Biochemist: The target is a Saliceae protein, or possibly one domain of it, annotated as "bifunctional inhibitor/plant lipid transfer protein/seed storage helical domain-containing protein".

Target sequence: MARIVGFLILAISAQAMAKFDVDPHQCQVIFDNFPYCMDFLIGSNDWPSSQCCQRVYDFNALAEHGMGPRAICECIEIIIRTIPMKLRADRISDLPVRCNTHLSFPISEYMDCSSIN

Starting nanobody: QVQLQESGGGLVQAGGSLRLSCAASGHTSDLYEMGWFRQAPGKEREFVGAILWRLGYASYADSVKDRFTISRDNAKNTVYLEMNNLKPEDTAVYYCAAAVRHVKSISPPGEYDYWGQGTQVTVSS

Co-folded model of the target and the binder:
Amino acid sequence: MARIVGFLILAISAQAMAKFDVDPHQCQVIFDNFPYCMDFLIGSNDWPSSQCCQRVYDFNALAEHGMGPRAICECIEIIIRTIPMKLRADRISDLPVRCNTHLSFPISEYMDCSSIN
Amino acid sequence: QVQLQESGGGLVQAGGSLRLSCAASGHTSDLYEMGWFRQAPGKEREFVGAILWRLGYASYADSVKDRFTISRDNAKNTVYLEMNNLKPEDTAVYYCAAAVRHVKSISPPGEYDYWGQGTQVTVSS
């Protein structure tokens, strides 16, 4: 899952990437790691794996003193736009609760990162 | 408990290069982030850079970002600081720091639980 998602995203045209501020090479860390949470977020598993929860912690750190929340948001939006799987809003709300943490980065069923500073 | 051991410090002429290592031992299974700090005599300890352990994403202080590179070797539980184009103002004791985080643990990013003893870097003009 994670490796296949990363390869598919790298096939995105330069034209599609022009709408985003983030350099697509900066997204590689998100592309490689966000998919660990996809099984939970699309409803295939009832609980986030320990690997997923570890990535939530890492993405919080990236948002707070690394890439920043807008860059992470744009990388996730690219994933959502290119993959035929839909995130469930109830699973997005449950993710921080089930991982016993918070979210410092934006994620929603329909990402629009243009309003994030 | 985690123990950190820095190595690789020494004397180098301005414009030269040096590579520091920091080996972590003990209960390292939940390594989360490793950082480098430095302290010149009479000054406060200064952030140099950090790396997120699992992701391999490194960030740097503005004063060093074009000259220093942080990397890690997960198999050896070791982080490296490659310092290039060294300047006399880089002279300091360099400290390695580590944060560990269990999946159920919540703490602010950038806080470090464990510190090494430091290694002296001296850059002569």

Structural biologist: None of these binders has been made or tested, so every structure and binding effect here is a prediction.

Biochemist: Numbering each chain sequentially, the first candidate changes the binder's R to V at position 54 and P to L at position 109. What do the original residues touch?

Structural biologist: R54, in CDR2, lies against the target's helical Q54, R55 and D58. It hydrogen-bonds to Q54 and forms a salt bridge with D58, though the like-charged R55 is close. P109, in CDR3, rests on target H65. The pair is expected to hurt, and no reliable binding pose emerges. Losing the salt bridge is a plausible cause, but the two mutations can't be separated.

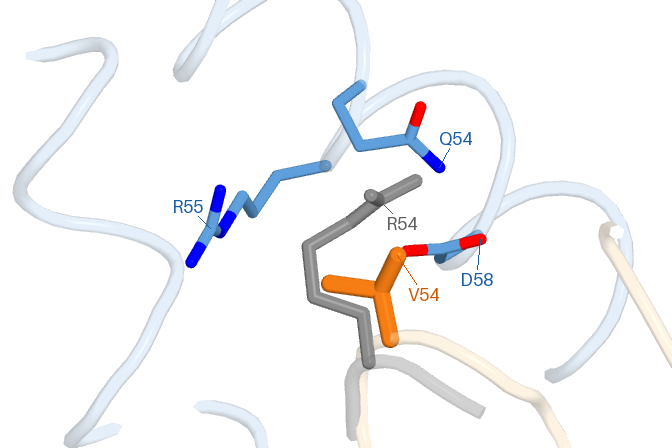
R to V at binder position 54, with the old side chain gray, the new one orange, and target Q54, R55 and D58 blue. Only one of the repeated predictions is pictured each time, with dashes for its possible hydrogen bonds; the text goes by what most predictions agree on, which may be fewer bonds.

Biochemist: What about G to N at position 110?

Structural biologist: This CDR3 glycine has no stable contact with the target. Computed binding stays about the same. Asparagine finds no partner either, while the pose shifts and binder R54 loses its hydrogen bond to target Q54. The starting design remains the best so far.

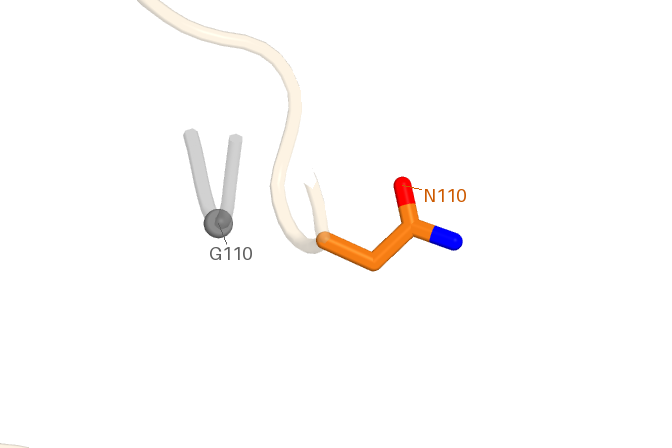
G to N at binder position 110, with no target residue near enough to draw.

Biochemist: And S to V at position 105?

Structural biologist: S105, also in CDR3, makes no consistent contact. This candidate is less likely to bind, by the model, which can't place it with confidence. The contacts don't explain why.

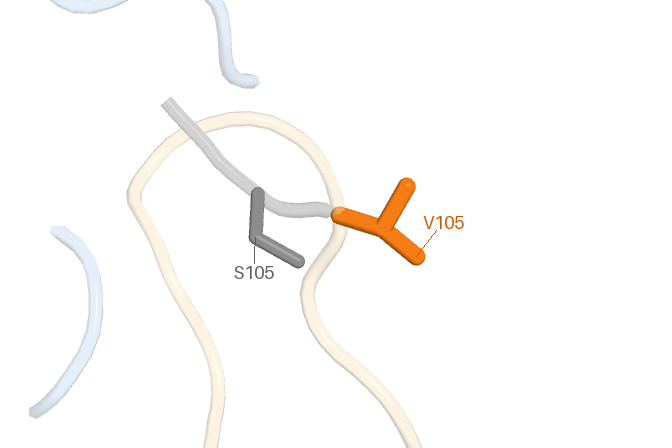
S to V at binder position 105, with no target residue in drawing range.

Biochemist: Next is L to T at position 55. Where does that leucine sit?

Structural biologist: It reaches from CDR2 into a largely hydrophobic helical patch, touching target V29, N33, D58, F59 and L62. Computed binding goes down, and the pose becomes uncertain. Threonine is shorter and more polar, so it probably fills the patch poorly.

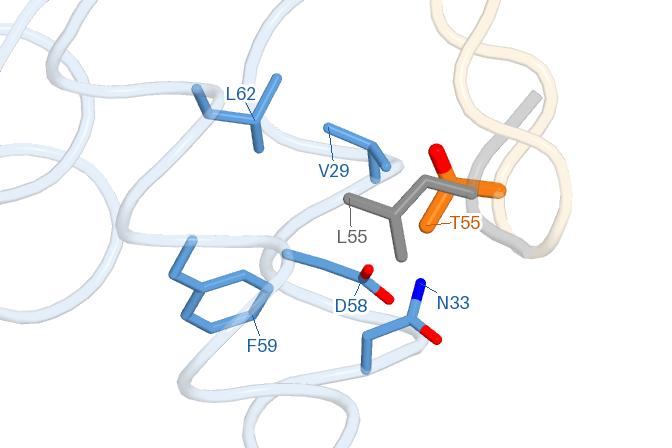
L to T at binder position 55, among target V29, N33, D58, F59 and L62.

Biochemist: How does P to M at position 109 fare?

Structural biologist: The proline leans on H65, in a target loop. Replacing it is expected to make little difference. Methionine keeps no steady hold on the target, which suggests the proline's contact is dispensable.

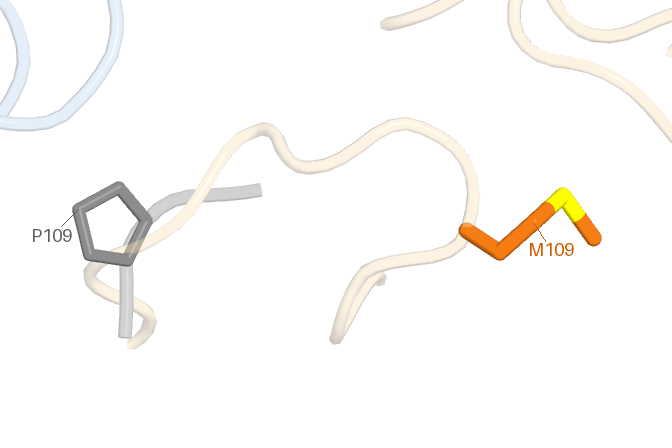
P to M at binder position 109, with no target residue close enough to show.

Biochemist: What happens with L to Y at position 55?

Structural biologist: This replaces the same leucine, nestled against target V29, F59 and L62. The mutation is expected to hurt, and it yields no dependable pose. With both a smaller and a larger polar-tipped residue doing worse, I infer that the patch favors leucine's size and greasiness.

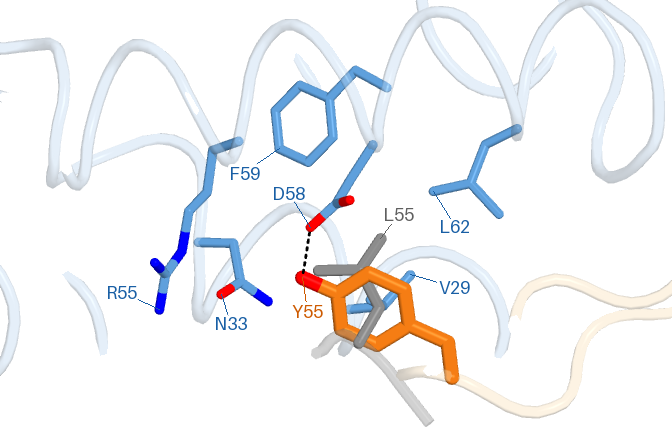
L to Y at binder position 55, beside target V29, N33, R55, D58, F59 and L62.

Biochemist: Suppose we combine L to I at position 55 with Y to R at position 57.

Structural biologist: Besides the leucine in its patch, that replaces a CDR2 tyrosine lying across target L62, G66 and M67. By the model, the candidate is less likely to bind, and its placement is unclear. Isoleucine branches closer to the backbone, and arginine brings charge to a nonpolar surface. Either could be responsible.

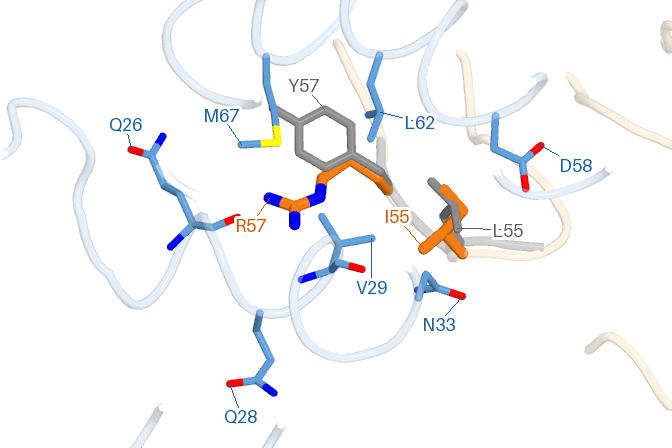
L to I at binder position 55 and Y to R at 57, near target V29, N33, D58, L62 and M67.

Biochemist: And Y to L at position 57, with V to F at position 103?

Structural biologist: Binder Y57 covers that same surface, while V103 in CDR3 has no regular partner. Computed binding goes down, with no trustworthy pose. Leucine may cover less than the flat ring does, or phenylalanine may disturb CDR3. Neither mutation is kept.

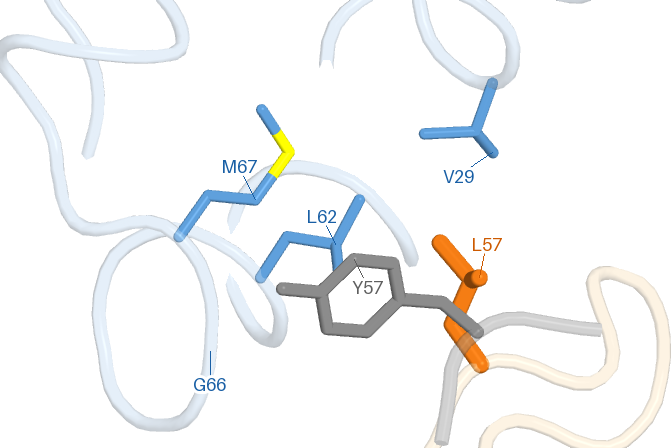
Y to L at binder position 57, near target V29, L62, G66 and M67.

Biochemist: What does G to R at position 110 do?

Structural biologist: It replaces the glycine that has no lasting target contact. This is expected to help, and the candidate becomes the best design so far. R110 lies against target H65 and hydrogen-bonds to its backbone, while binder R54 now bonds to the backbone of target Q54. Arginine's long, polar-tipped side chain probably reaches a partner that asparagine can't.

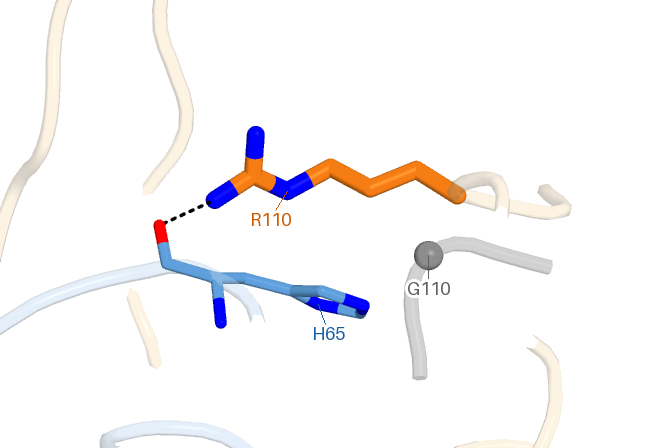
G to R at binder position 110, next to target H65.

Biochemist: From that design, what about Y to Q at position 57 and R to Y at position 110?

Structural biologist: The tyrosine sits on target L62, G66 and M67, and the arginine holds H65. Computed binding goes down sharply, and no convincing pose remains. Two contact points change at once, so the blame can't be assigned.

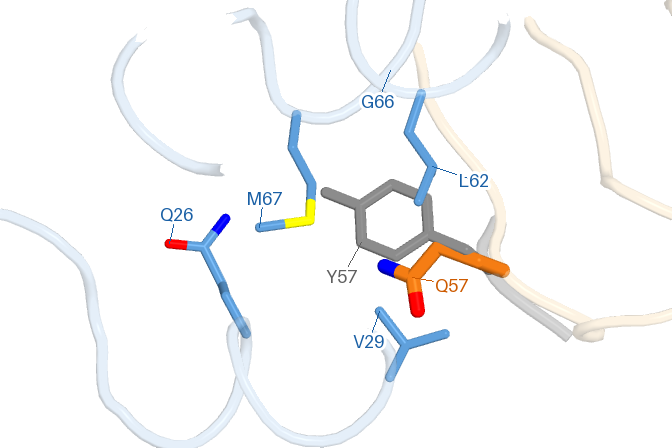
Y to Q at binder position 57, near target Q26, V29, L62, G66 and M67.

Biochemist: And R to L at position 110 on its own?

Structural biologist: R110 both touches target H65 and bonds to its backbone. The leucine version is far less likely to bind, by the model, and has no well-defined pose. Leucine's side chain can't form hydrogen bonds, so hydrophobic bulk is apparently no substitute here. R110 stays.

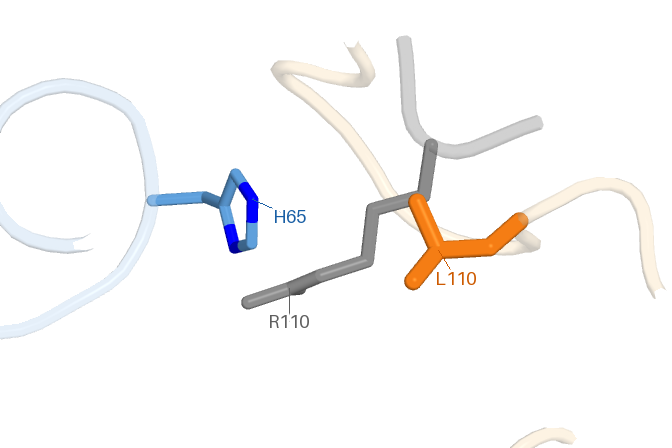
R to L at binder position 110, next to target H65.

Biochemist: The next candidate has L to I at position 52 and S to T at position 59.

Structural biologist: Both are in CDR2. L52 rests on target A61 and L62, and S59 only grazes H65. Together the mutations are expected to help a great deal, making this the best design so far. I52 keeps the same partners, and T59 brushes H65 and G66. Elsewhere, binder Y32 settles against target Y57, binder S105 hydrogen-bonds to that tyrosine, and binder R101 bonds to the backbone of target N100. The two beta-branched residues may steady the binder and seat its other loops better, though neither can be credited alone.

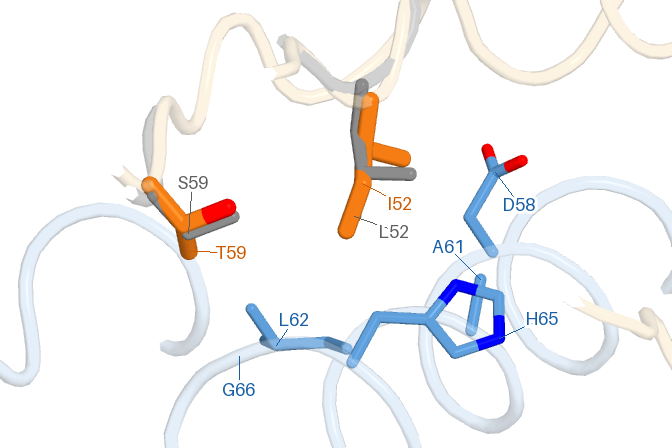
L to I at binder position 52 and S to T at 59, with target D58, A61, L62, H65 and G66.

Biochemist: Building on that, what about S to D at position 107?

Structural biologist: S107, in CDR3, makes a backbone hydrogen bond with target Y57. With aspartate, computed binding goes down. D107 has no stable contact, and binder R101, S105 and I106 lose their hydrogen bonds to target N100, Y57 and T101, respectively. Binder T59 gains one to the H65 backbone, but the added charge seems to unsettle this stretch of CDR3. The serine stays.

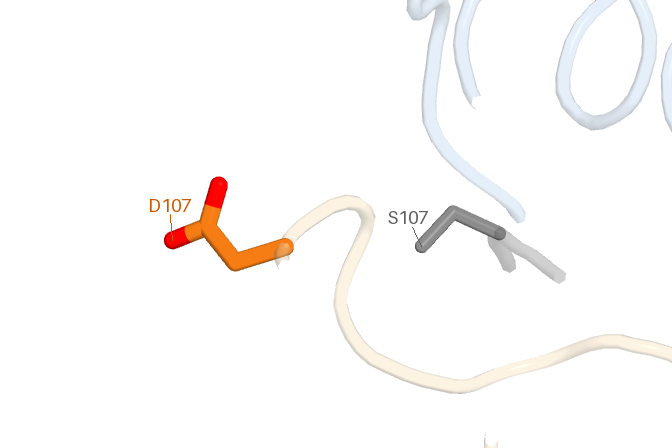
S to D at binder position 107, with no target residue near enough to draw.

Biochemist: How about R to Y at position 101?

Structural biologist: This CDR3 arginine lies on target Y57 and bonds to the backbone of target N100. The mutation is expected to hurt badly. Tyrosine still touches target Y57, and binder Y32 gains contact with A61, but the N100 bond disappears. So do binder S105's bond to target Y57, I106's contact with target T101, and a backbone bond between R110 and H65. The ring probably disrupts how the wider loop sits, and R101 is retained.

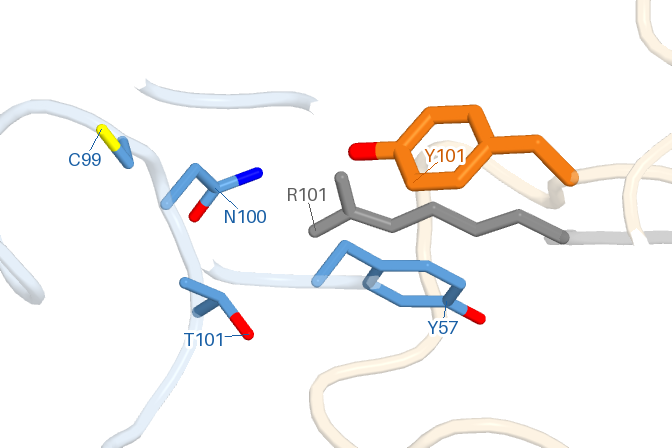
R to Y at binder position 101, near target Y57, C99, N100 and T101.

Biochemist: And E to D at position 33?

Structural biologist: E33, in CDR1, hydrogen-bonds to target H65. The aspartate version is more likely to bind, by the model, and becomes the best design so far. D33 itself hardly reaches H65, but the pose shifts. Binder T59 bonds to the H65 backbone, and binder H102 lies against target Y57 with a backbone hydrogen bond. Meanwhile binder R101 lets go of target Y57 and N100, and S105 loses its bond to that tyrosine. The shorter side chain may leave room for a better overall fit.

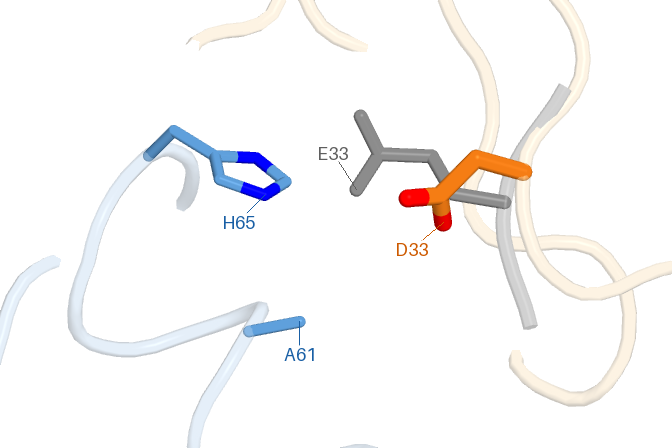
E to D at binder position 33, near target A61 and H65.

Biochemist: Where does that leave the design?

Structural biologist: That candidate is the best overall, with a confidently modelled interface and computed binding far above the start. It carries E to D at position 33, L to I at 52, S to T at 59 and G to R at 110.

Final sequence: QVQLQESGGGLVQAGGSLRLSCAASGHTSDLYDMGWFRQAPGKEREFVGAIIWRLGYATYADSVKDRFTISRDNAKNTVYLEMNNLKPEDTAVYYCAAAVRHVKSISPPREYDYWGQGTQVTVSS

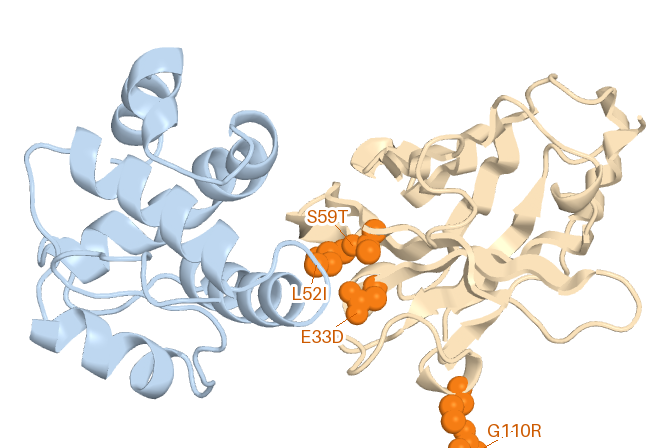
The final complex, with the target pale blue, the binder pale orange, and side chains that differ from the start as orange spheres.

Biochemist: So what does this target want from a binder?

Structural biologist: The predictions favor a hydrophobic CDR2 core: leucine at 55 against target V29, F59 and L62, isoleucine at 52 on A61, L62 and H65, and tyrosine at 57 over V29, L62, G66 and M67. Beside them, arginine at 54 pairs with target D58. The evidence for binder positions 52, 54, 57 and 59 comes only from paired mutations.

Around that core, target H65 takes hydrogen bonds from binder T59 and the V103 backbone, and contact from I106. Target Y57 meets binder Y32 and H102, which also bonds to D58. The predictions prefer the shorter acid at 33 and arginine at 101 and 110, although neither arginine is among the final pose's contacts.

They argue against threonine or tyrosine at 55, tyrosine at 101, valine at 105, aspartate at 107 and leucine at 110. CDR3 mutations call for care, since even a residue with no steady target contact can change computed binding.